The target is a putative adenylate kinase from Archaea.

Target sequence: MVRYALTGTPGTGKTTISKLLDQKIIALSDYYKDSSEGKAGSGEWIIDIDKIKKNVFIAEDSILEGHFAHEFDNIDKIIVLRCDPRVLINRLKERGYSKEKVRENLEAEAIGTIYSESLERLDFTNIAQLDTSSNTVSESADILKEFMNGNIKLEEEIDYSERILEWY

Starting minibinder sequence: MSRRAIRSRRALRRADRRIEKAVRRRLRENGSDELAEPWIDRLDRWVARVYERWNRRRVSPDD

Predicted complex (target, then binder):
């Protein structure tokens, strides 16, 4: 009876991988409109964290999916999807993201923002990372199924911070 | 200070230390250790800016 957060920066595969998993998926994106303080000039929602936490119920054996799912209180384990910025840039461009939005997400992934935030909420033994750079969606989903069934461990440390040296 | 703000500050410091370690390692391998401090100062400011943007909670459904 485990509540998972499936998190990661945009483009790491959260949504597409989650659709192949066996558990009930609670997608944070379904709550953006009803939990927002309004829209930015870019058309993006500005989310009220306290409001979205009140609107979302996390059932036992479910997976909360979203790029800030790790910030919720009733999470037993966090899965952080990672992606090499060299690969991630192409995934973000294919989504039609603006140049600025691509850059912001590449930077967040390179510094490991979500993993660092996850460590402030749970002990490291309850946080797993999966690199999706070289996997198909199906391969990543199969690995996560094996992990959640207790058949494999995901203990690899993933660090892309040296990519920033390519940019400065 | 709120609990979220405290966690954000600690996450920032954790990321900052990790990046500093990576930069120092890279410069040491290239024989450029004496140049590390100016790089570290620039990276510290850059990391802070990345976190500031990230904490604005601007989202779209395909994020």
């Amino acid at each position: 009876m485990v509540r998972y957060a499936l998190t990661g920066t945009p483009g790491t595969g959260k949504t597409t991988i989650s659709k192949l998993l066996d558990q009930k998926i609670i997608a944070l994106s379904d709550y953006y409109k009803d939990s927002s303080e309004g829209k930015a000039g870019s058309g993006e929602w500005i989310i009220d964290i306290d409001k979205i936490k009140k609107n979302v119920f996390i059932a036992e054996d479910s997976i909360l999916e979203g790029h800030f799912a790790h910030e919720f209180d009733n999470i037993d384990k966090i899965i952080v999807l990672r992606c090499d910025p060299r690969v991630l840039i192409n995934r973000l461009k294919e989504r039609g993201y603006s140049k600025e939005k691509v850059r912001e997400n590449l930077e967040a992934e390179a510094i490991g923002t979500i993993y660092s935030e996850s460590l402030e909420r749970l002990d490291f033994t309850n946080i797993a990372q999966l690199d999706t750079s070289s996997n198909t969606v199906s391969e990543s989903a199969d690995i996560l199924k094996e992990f959640m069934n207790g058949n494999i461990k995901l203990e690899e440390e993933i660090d892309y911070s040296e990519r920033i040296l390519e940019w400065y | 200070m709120s609990r979220r703000a405290i966690r954000s500050r600690r996450a920032l410091r954790r990321a900052d230390r990790r990046i500093e370690k990576a930069v120092r390692r890279r410069l040491r391998e290239n024989g450029s250790d004496e140049l590390a401090e100016p790089w570290i100062d620039r990276l510290d400011r850059w990391v802070a800016r990345v976190y500031e943007r990230w904490n604005r909670r601007r989202v779209s459904p395909d994020d």

All structures and outcomes here are computed predictions, and none has been tested by experiment.

Round 1 makes R14S/D63V in the starting binder, the first template, and the variant is predicted to bind more weakly. Binder R14 had rested on target S116 and L119 and formed a salt bridge with E120, while binder D63 paired with target K101 and hydrogen-bonded to Y97. Both charges are removed, but the variant cannot be placed reliably, so its contacts are unknown. The template stays.

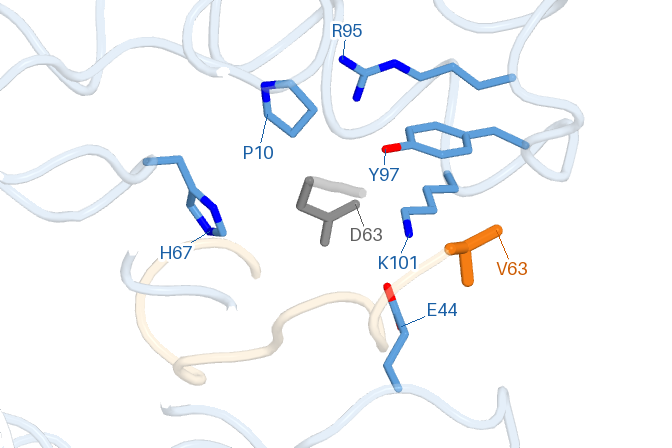
D63V near target R95, Y97 and K101, with the variant laid onto the template's pose, the old side chain gray, the new one orange and target residues blue. Dashes in these pictures mark polar contacts in a single prediction; the discussion ignores those that don't recur across predictions.

Round 2 tries R18Q/L43M, which scores far above the template. In the binder's second helix, L43 only grazed target I164, whereas the longer, flexible methionine lies against target Y168. In the first helix, Q18 gives up the arginine's hydrogen bonds to target S116 and the I111 backbone. Better nonpolar packing may outweigh those losses, although neither mutation is tested alone. Both are carried forward.

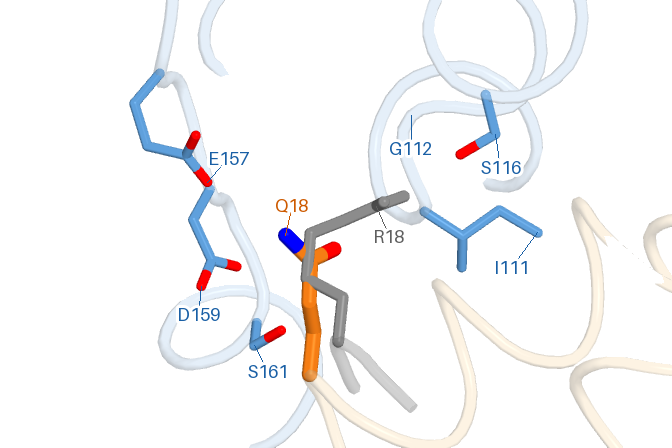
R18Q beside target I111, S116, D159 and S161.

Round 3, V59L/S60D, leaves the modelled interaction about the same. In the binder's tail, L59 keeps valine's backbone hydrogen bond to target W45 and its contacts with Y32, I47 and H67, and also reaches F68. Binder D60 forms a salt bridge with target K101, which the serine only brushed. The added contacts bring no net benefit, and the template is unchanged.

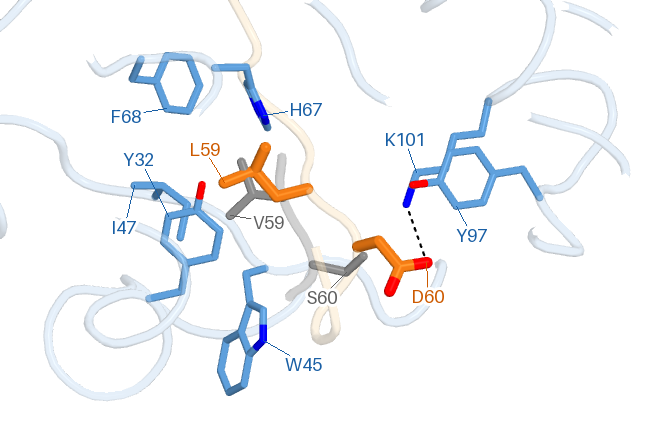
V59L/S60D among target Y32, W45, I47, H67, F68 and K101.

With R56K/D63N, round 4 scores level with the template. Binder K56 loses the arginine's salt bridge to target E104, and the terminal N63 lets go of target K101 and keeps only glancing contacts. These charge pairs therefore seem dispensable, which suggests that losing the D63 charge does not by itself explain round 1. Neither mutation is kept.

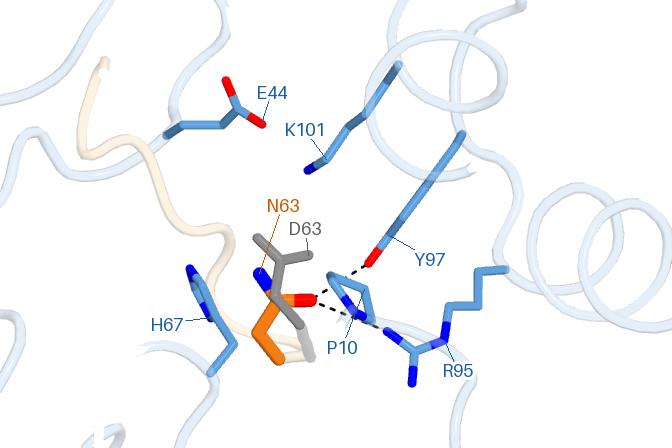
D63N near target P10, H67, R95, Y97 and K101.

Round 5 introduces I19N/Y51H, and predicted binding is much weaker. Binder I19 had touched target I164, and binder Y51 had covered target I111 and T113. Smaller, polar side chains on both helices probably suit this largely nonpolar surface poorly, but no dependable pose emerges to show it. The pair is dropped.

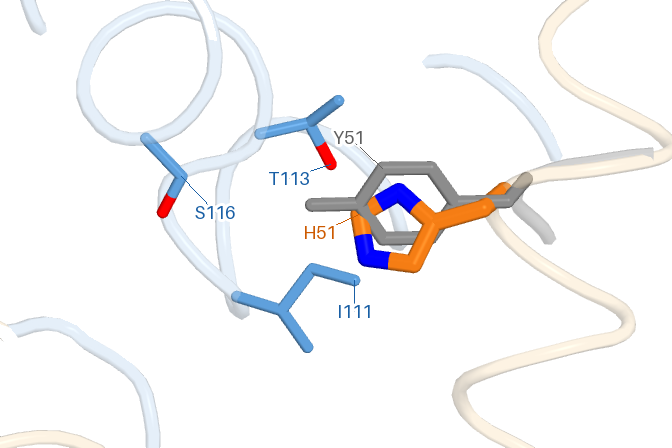
Y51H beside target I111, T113 and S116.

In round 6, A22G/R58M scores far below the template. Glycine removes the first-helix methyl group that sat against target S161 and L165, and it also tends to destabilize helices. In the binder's tail, M58 touches target A40 and E44 but cannot keep the arginine's salt bridge to E44. Either change could account for the fall, and both are discarded.

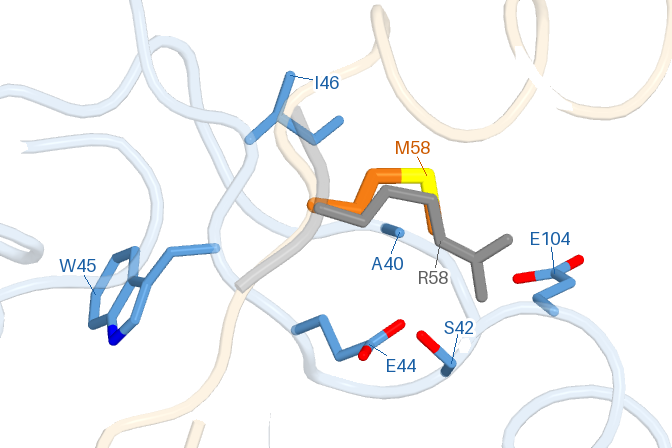
R58M near target A40, S42 and E44.

Round 7 tests R26P/R57K, and the modelled interaction gets much weaker. Binder R26 had paired with target E162 and leaned on L165, while binder R57 had paired with target E71. The variant's position is uncertain. Lysine preserves the charge, so a helix-breaking proline in the first helix is the likelier cause, though the two are not separated. The template stands.

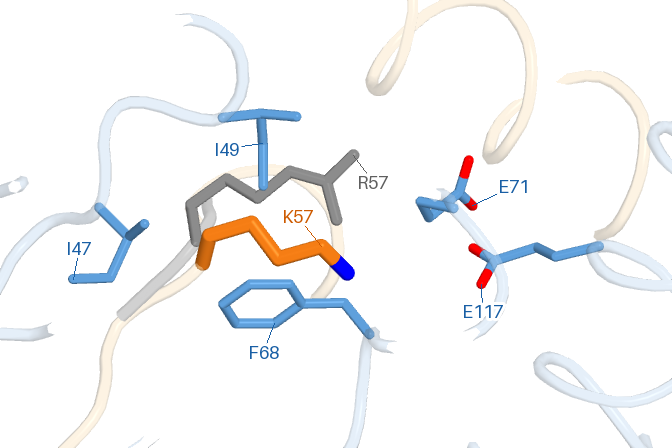
R57K beside target I47, I49, F68 and E71.

The round 8 variant, R7S/I19R, is predicted to bind far more weakly. Serine is probably too short for the salt bridge that binder R7 made with target E71, and R19 puts a charge where isoleucine met target I164. No trustworthy pose is available, but this second setback with a polar residue at binder position 19 suggests a need for a hydrophobic one. Neither mutation is retained.

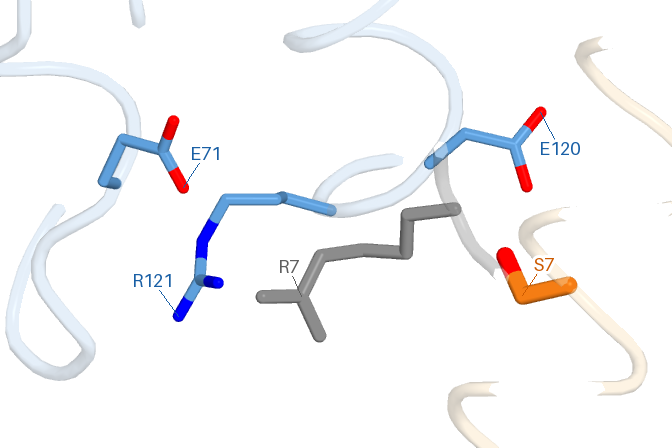
R7S near target E71, E120 and R121, with the variant laid onto the template's pose.

Round 9 makes W46V/R57L, which is predicted to bind much more tightly. At the start of the binder's tail, L57 keeps the backbone hydrogen bond to target I47 and trades the E71 salt bridge for packing against I49 and F68. That hydrophobic patch plausibly suits leucine better than arginine. Binder V46 touches only target Y168, shedding the tryptophan's hydrogen bonds and broad contact with target E107, I111, I164 and W167. The contacts do not reveal whether that shrinkage helps or is merely tolerated. This variant becomes the template.

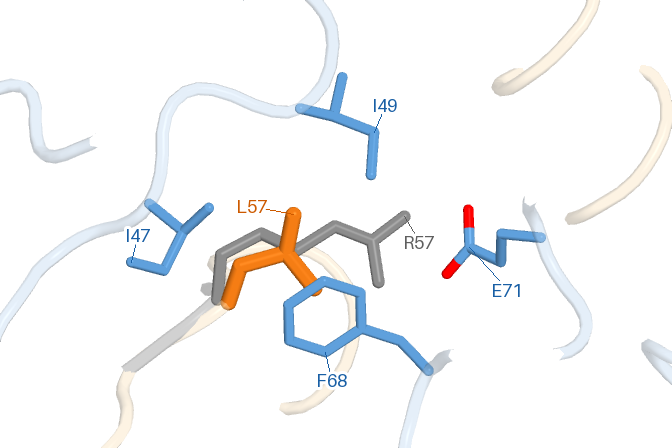
R57L among target I47, I49, F68 and E71.

Round 10, I19Y/V47I, scores far below the new template. Binder I19 lay against target I111 and S161; the tyrosine keeps S161 but exchanges I111 for I164. Binder residue 47 touches target I111 before and after. Two larger side chains may crowd the helices around this target residue, and the pair is set aside.

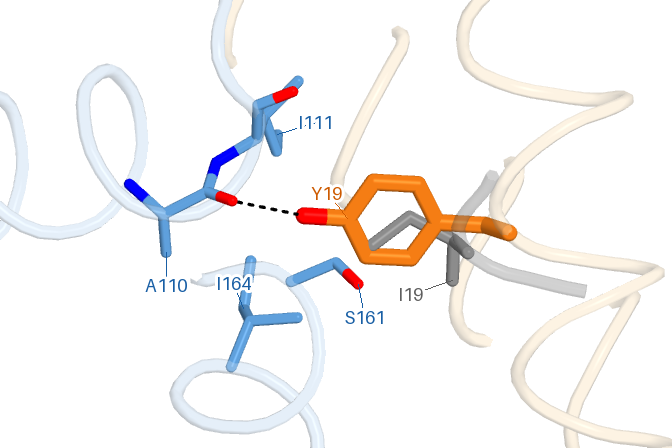
I19Y beside target I111, S161 and I164.

In round 11, A11E/Y51L weakens the modelled interaction. Binder A11 fitted against target S116 and E117, and glutamate in the same place brings a negative charge close to E117. Binder L51 still meets target I111 but loses the ring's contact with T113. Charge repulsion and reduced coverage are both plausible costs, and the template stays.

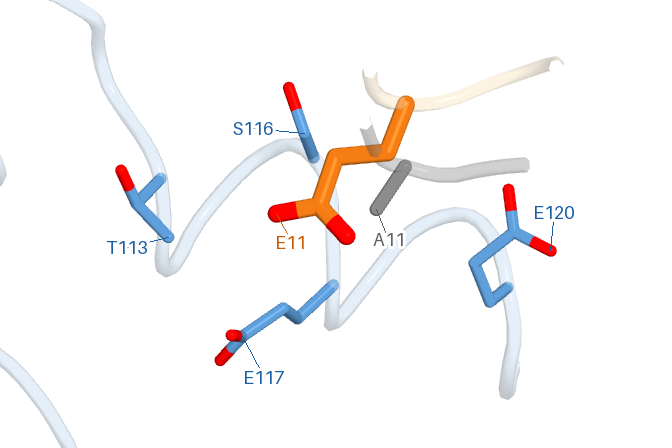
A11E near target S116, E117 and E120.

Round 12 introduces R10N/W54H, with no appreciable change in predicted binding. Binder N10 remains against target E120 and adds a hydrogen bond to it. Binder H54 keeps the tryptophan's contacts with target T113 and I114, loses T9, H67 and A108, and hydrogen-bonds to E117. New polar bonds may offset the lost packing. The mutations are not adopted.

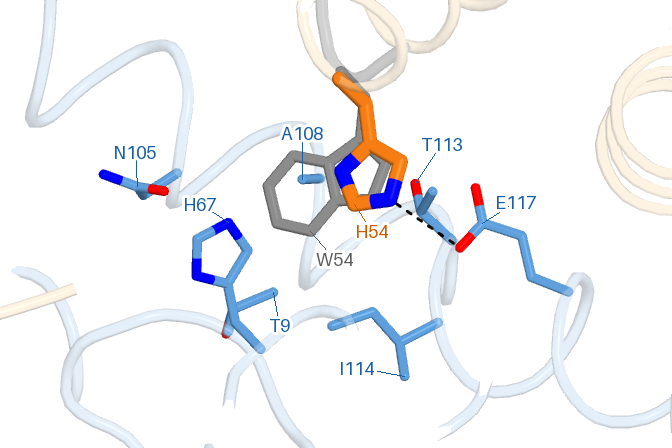
W54H among target T9, H67, A108, T113, I114 and E117.

Round 13 tries R14Y/L57V, and the variant is predicted to bind much more weakly. Binder Y14 covers target Y115, S116 and L119 as the arginine did, but lacks its hydrogen bond to S116. The shorter V57 in the binder still touches target I47 and I49 but no longer reaches F68. Either loss may matter, and neither mutation goes forward.

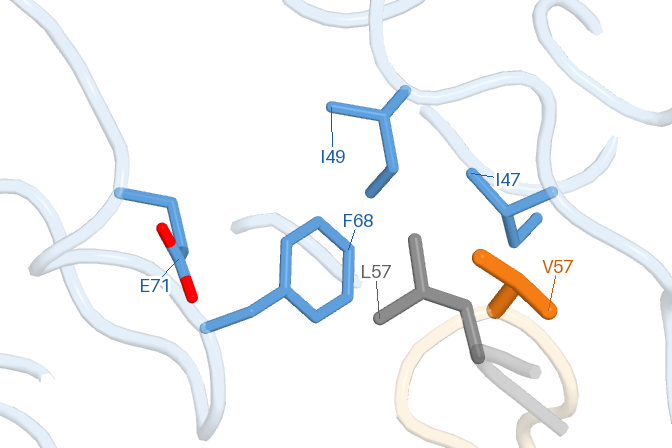
L57V beside target I47, I49 and F68.

With R4Y/L57H, round 14 scores far below the template. Binder R4 had packed against target I49 and paired with E71, whereas tyrosine hardly engages the target. Binder H57 keeps contact with target I49 and F68 and gains a hydrogen bond to E71. That bond apparently cannot make up for the lost salt bridge, a more polar group on the hydrophobic patch, or both. The template holds.

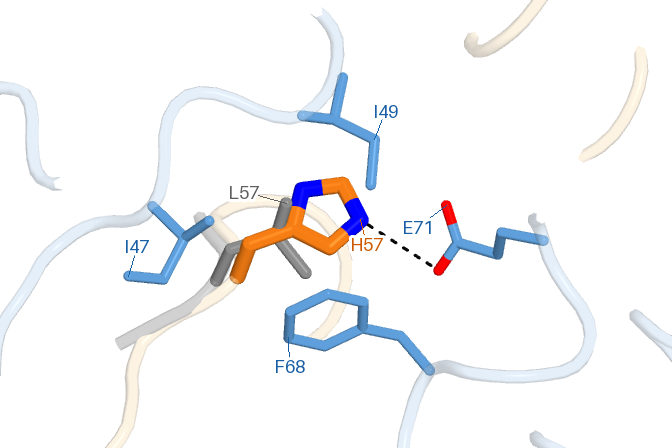
L57H among target I47, I49, F68 and E71.

Round 15 makes D16Q/Y51F, and the modelled interaction gets stronger. Binder F51 covers target I111 and T113 just as tyrosine did, and a ring without the hydroxyl may be easier to bury there. Binder residue 16 has no lasting target contact in either form, though glutamine generally favors a helix more than aspartate does. The contacts do not settle which mutation helps. Both enter the template.

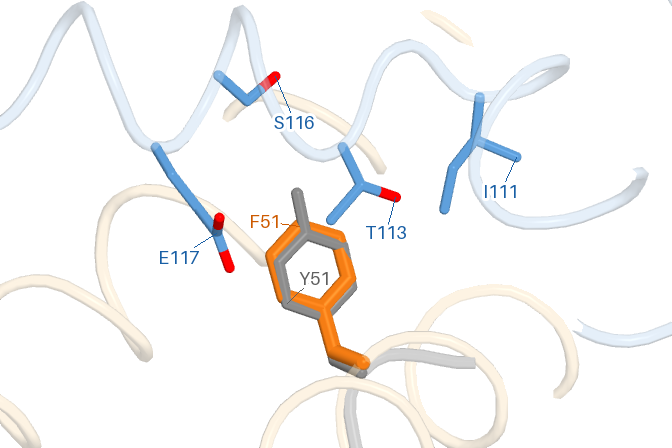
Y51F beside target I111, T113, S116 and E117.

Round 16, L57F/S60G, scores about even with this template. Binder F57 retains the backbone hydrogen bond to target I47 and packs against I47, I49 and F68, so the patch appears to accept a larger hydrophobic group. Binder G60 loses the serine's hydrogen bond to target K101, with no evident net cost. The template is left as it is.

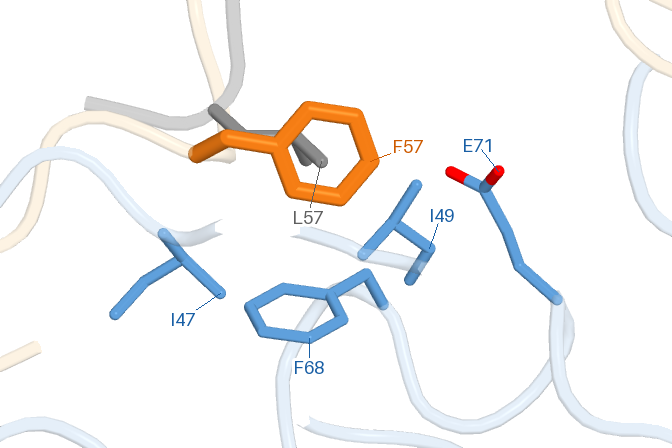
L57F among target I47, I49 and F68.

In round 17, R42L/R58P is predicted to bind more weakly. Binder L42 largely loses the arginine's contact with target Y168. Binder P58 touches target A40 and E44 without the former salt bridge, and its neighbor L57 loses the backbone hydrogen bond to target I47. Proline may bend the tail away from its pairing with the target strand. Both mutations are dropped.

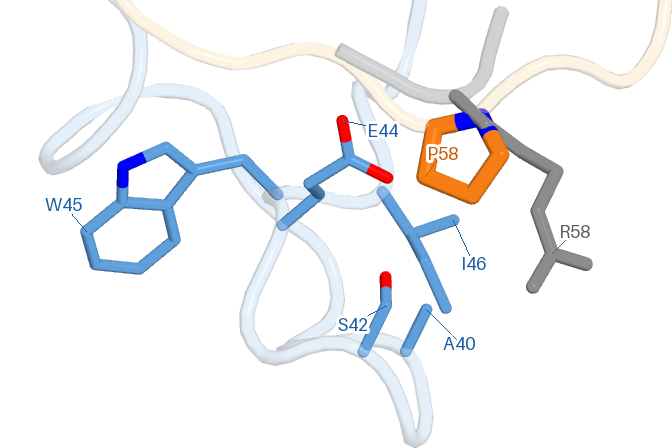
R58P near target A40, E44, W45 and I46.

Round 18 tests V47L/D62E, which scores below the template. Binder L47 still touches target I111, and binder E62 keeps the backbone hydrogen bond to target R95, so the direct contacts offer no explanation. Elsewhere, binder I19 and M43 lose touch with target I111 and I164, respectively, hinting that leucine displaces its neighbors. The template is retained.

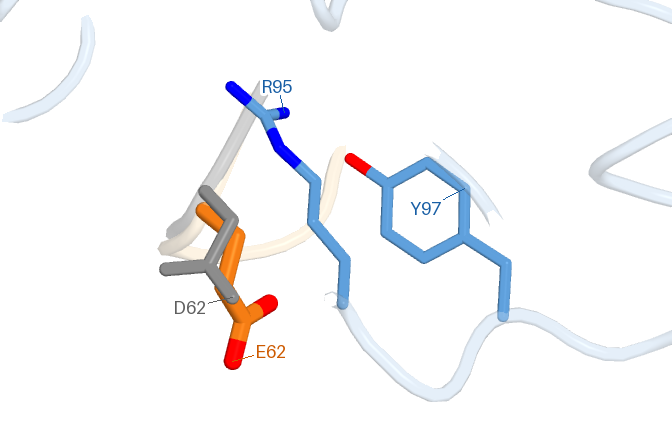
D62E beside target R95 and Y97.

The best design overall is the round 15 variant. It carries D16Q/R18Q/L43M/W46V/Y51F/R57L, has a confidently modelled interface and is predicted to bind far more tightly than the starting binder.

Final sequence: MSRRAIRSRRALRRAQRQIEKAVRRRLRENGSDELAEPWIDRMDRVVARVFERWNRLRVSPDD

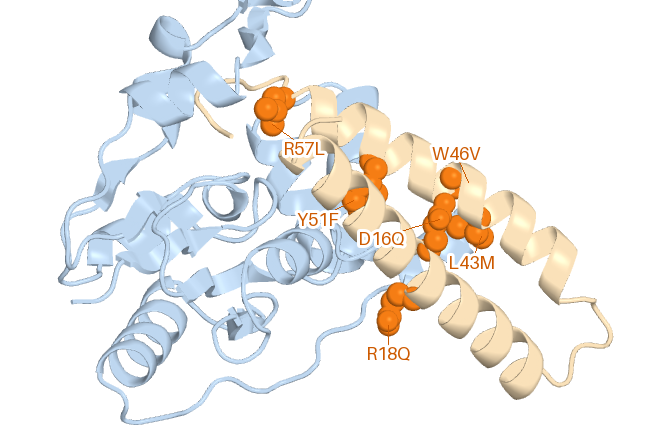
The final complex, with the target pale blue, the binder pale orange and side chains that differ from the start as orange spheres.

The predictions favor a binder that lays well-fitted nonpolar side chains over target I111, T113, I164, L165 and Y168. Because mutations come in pairs, preferences at single positions remain inferences. On the binder's helices, the favored set is isoleucine at 19, alanine at 22, methionine at 43, valine at 46 and 47, and phenylalanine at 51. The tail does best with backbone hydrogen bonds from binder positions 57 and 59 to target I47 and W45. Leucine or phenylalanine at binder 57 reaches target I49 and F68, and valine or leucine serves at 59.

Around this core, the predictions favor keeping binder R4, R14 and R58 opposite target E71, E120 and E44, respectively. Binder positions 10, 54, 56 and 60 tolerate the substitutions tried, and 63 accepts asparagine. The binder changes to avoid, each part of a variant with weaker predicted binding, are polar or bulky residues at 19, larger ones at 47, histidine or leucine at 51, short or polar ones at 57, an acid at 11 facing target E117, glycine at 22, and proline at 26 or 58.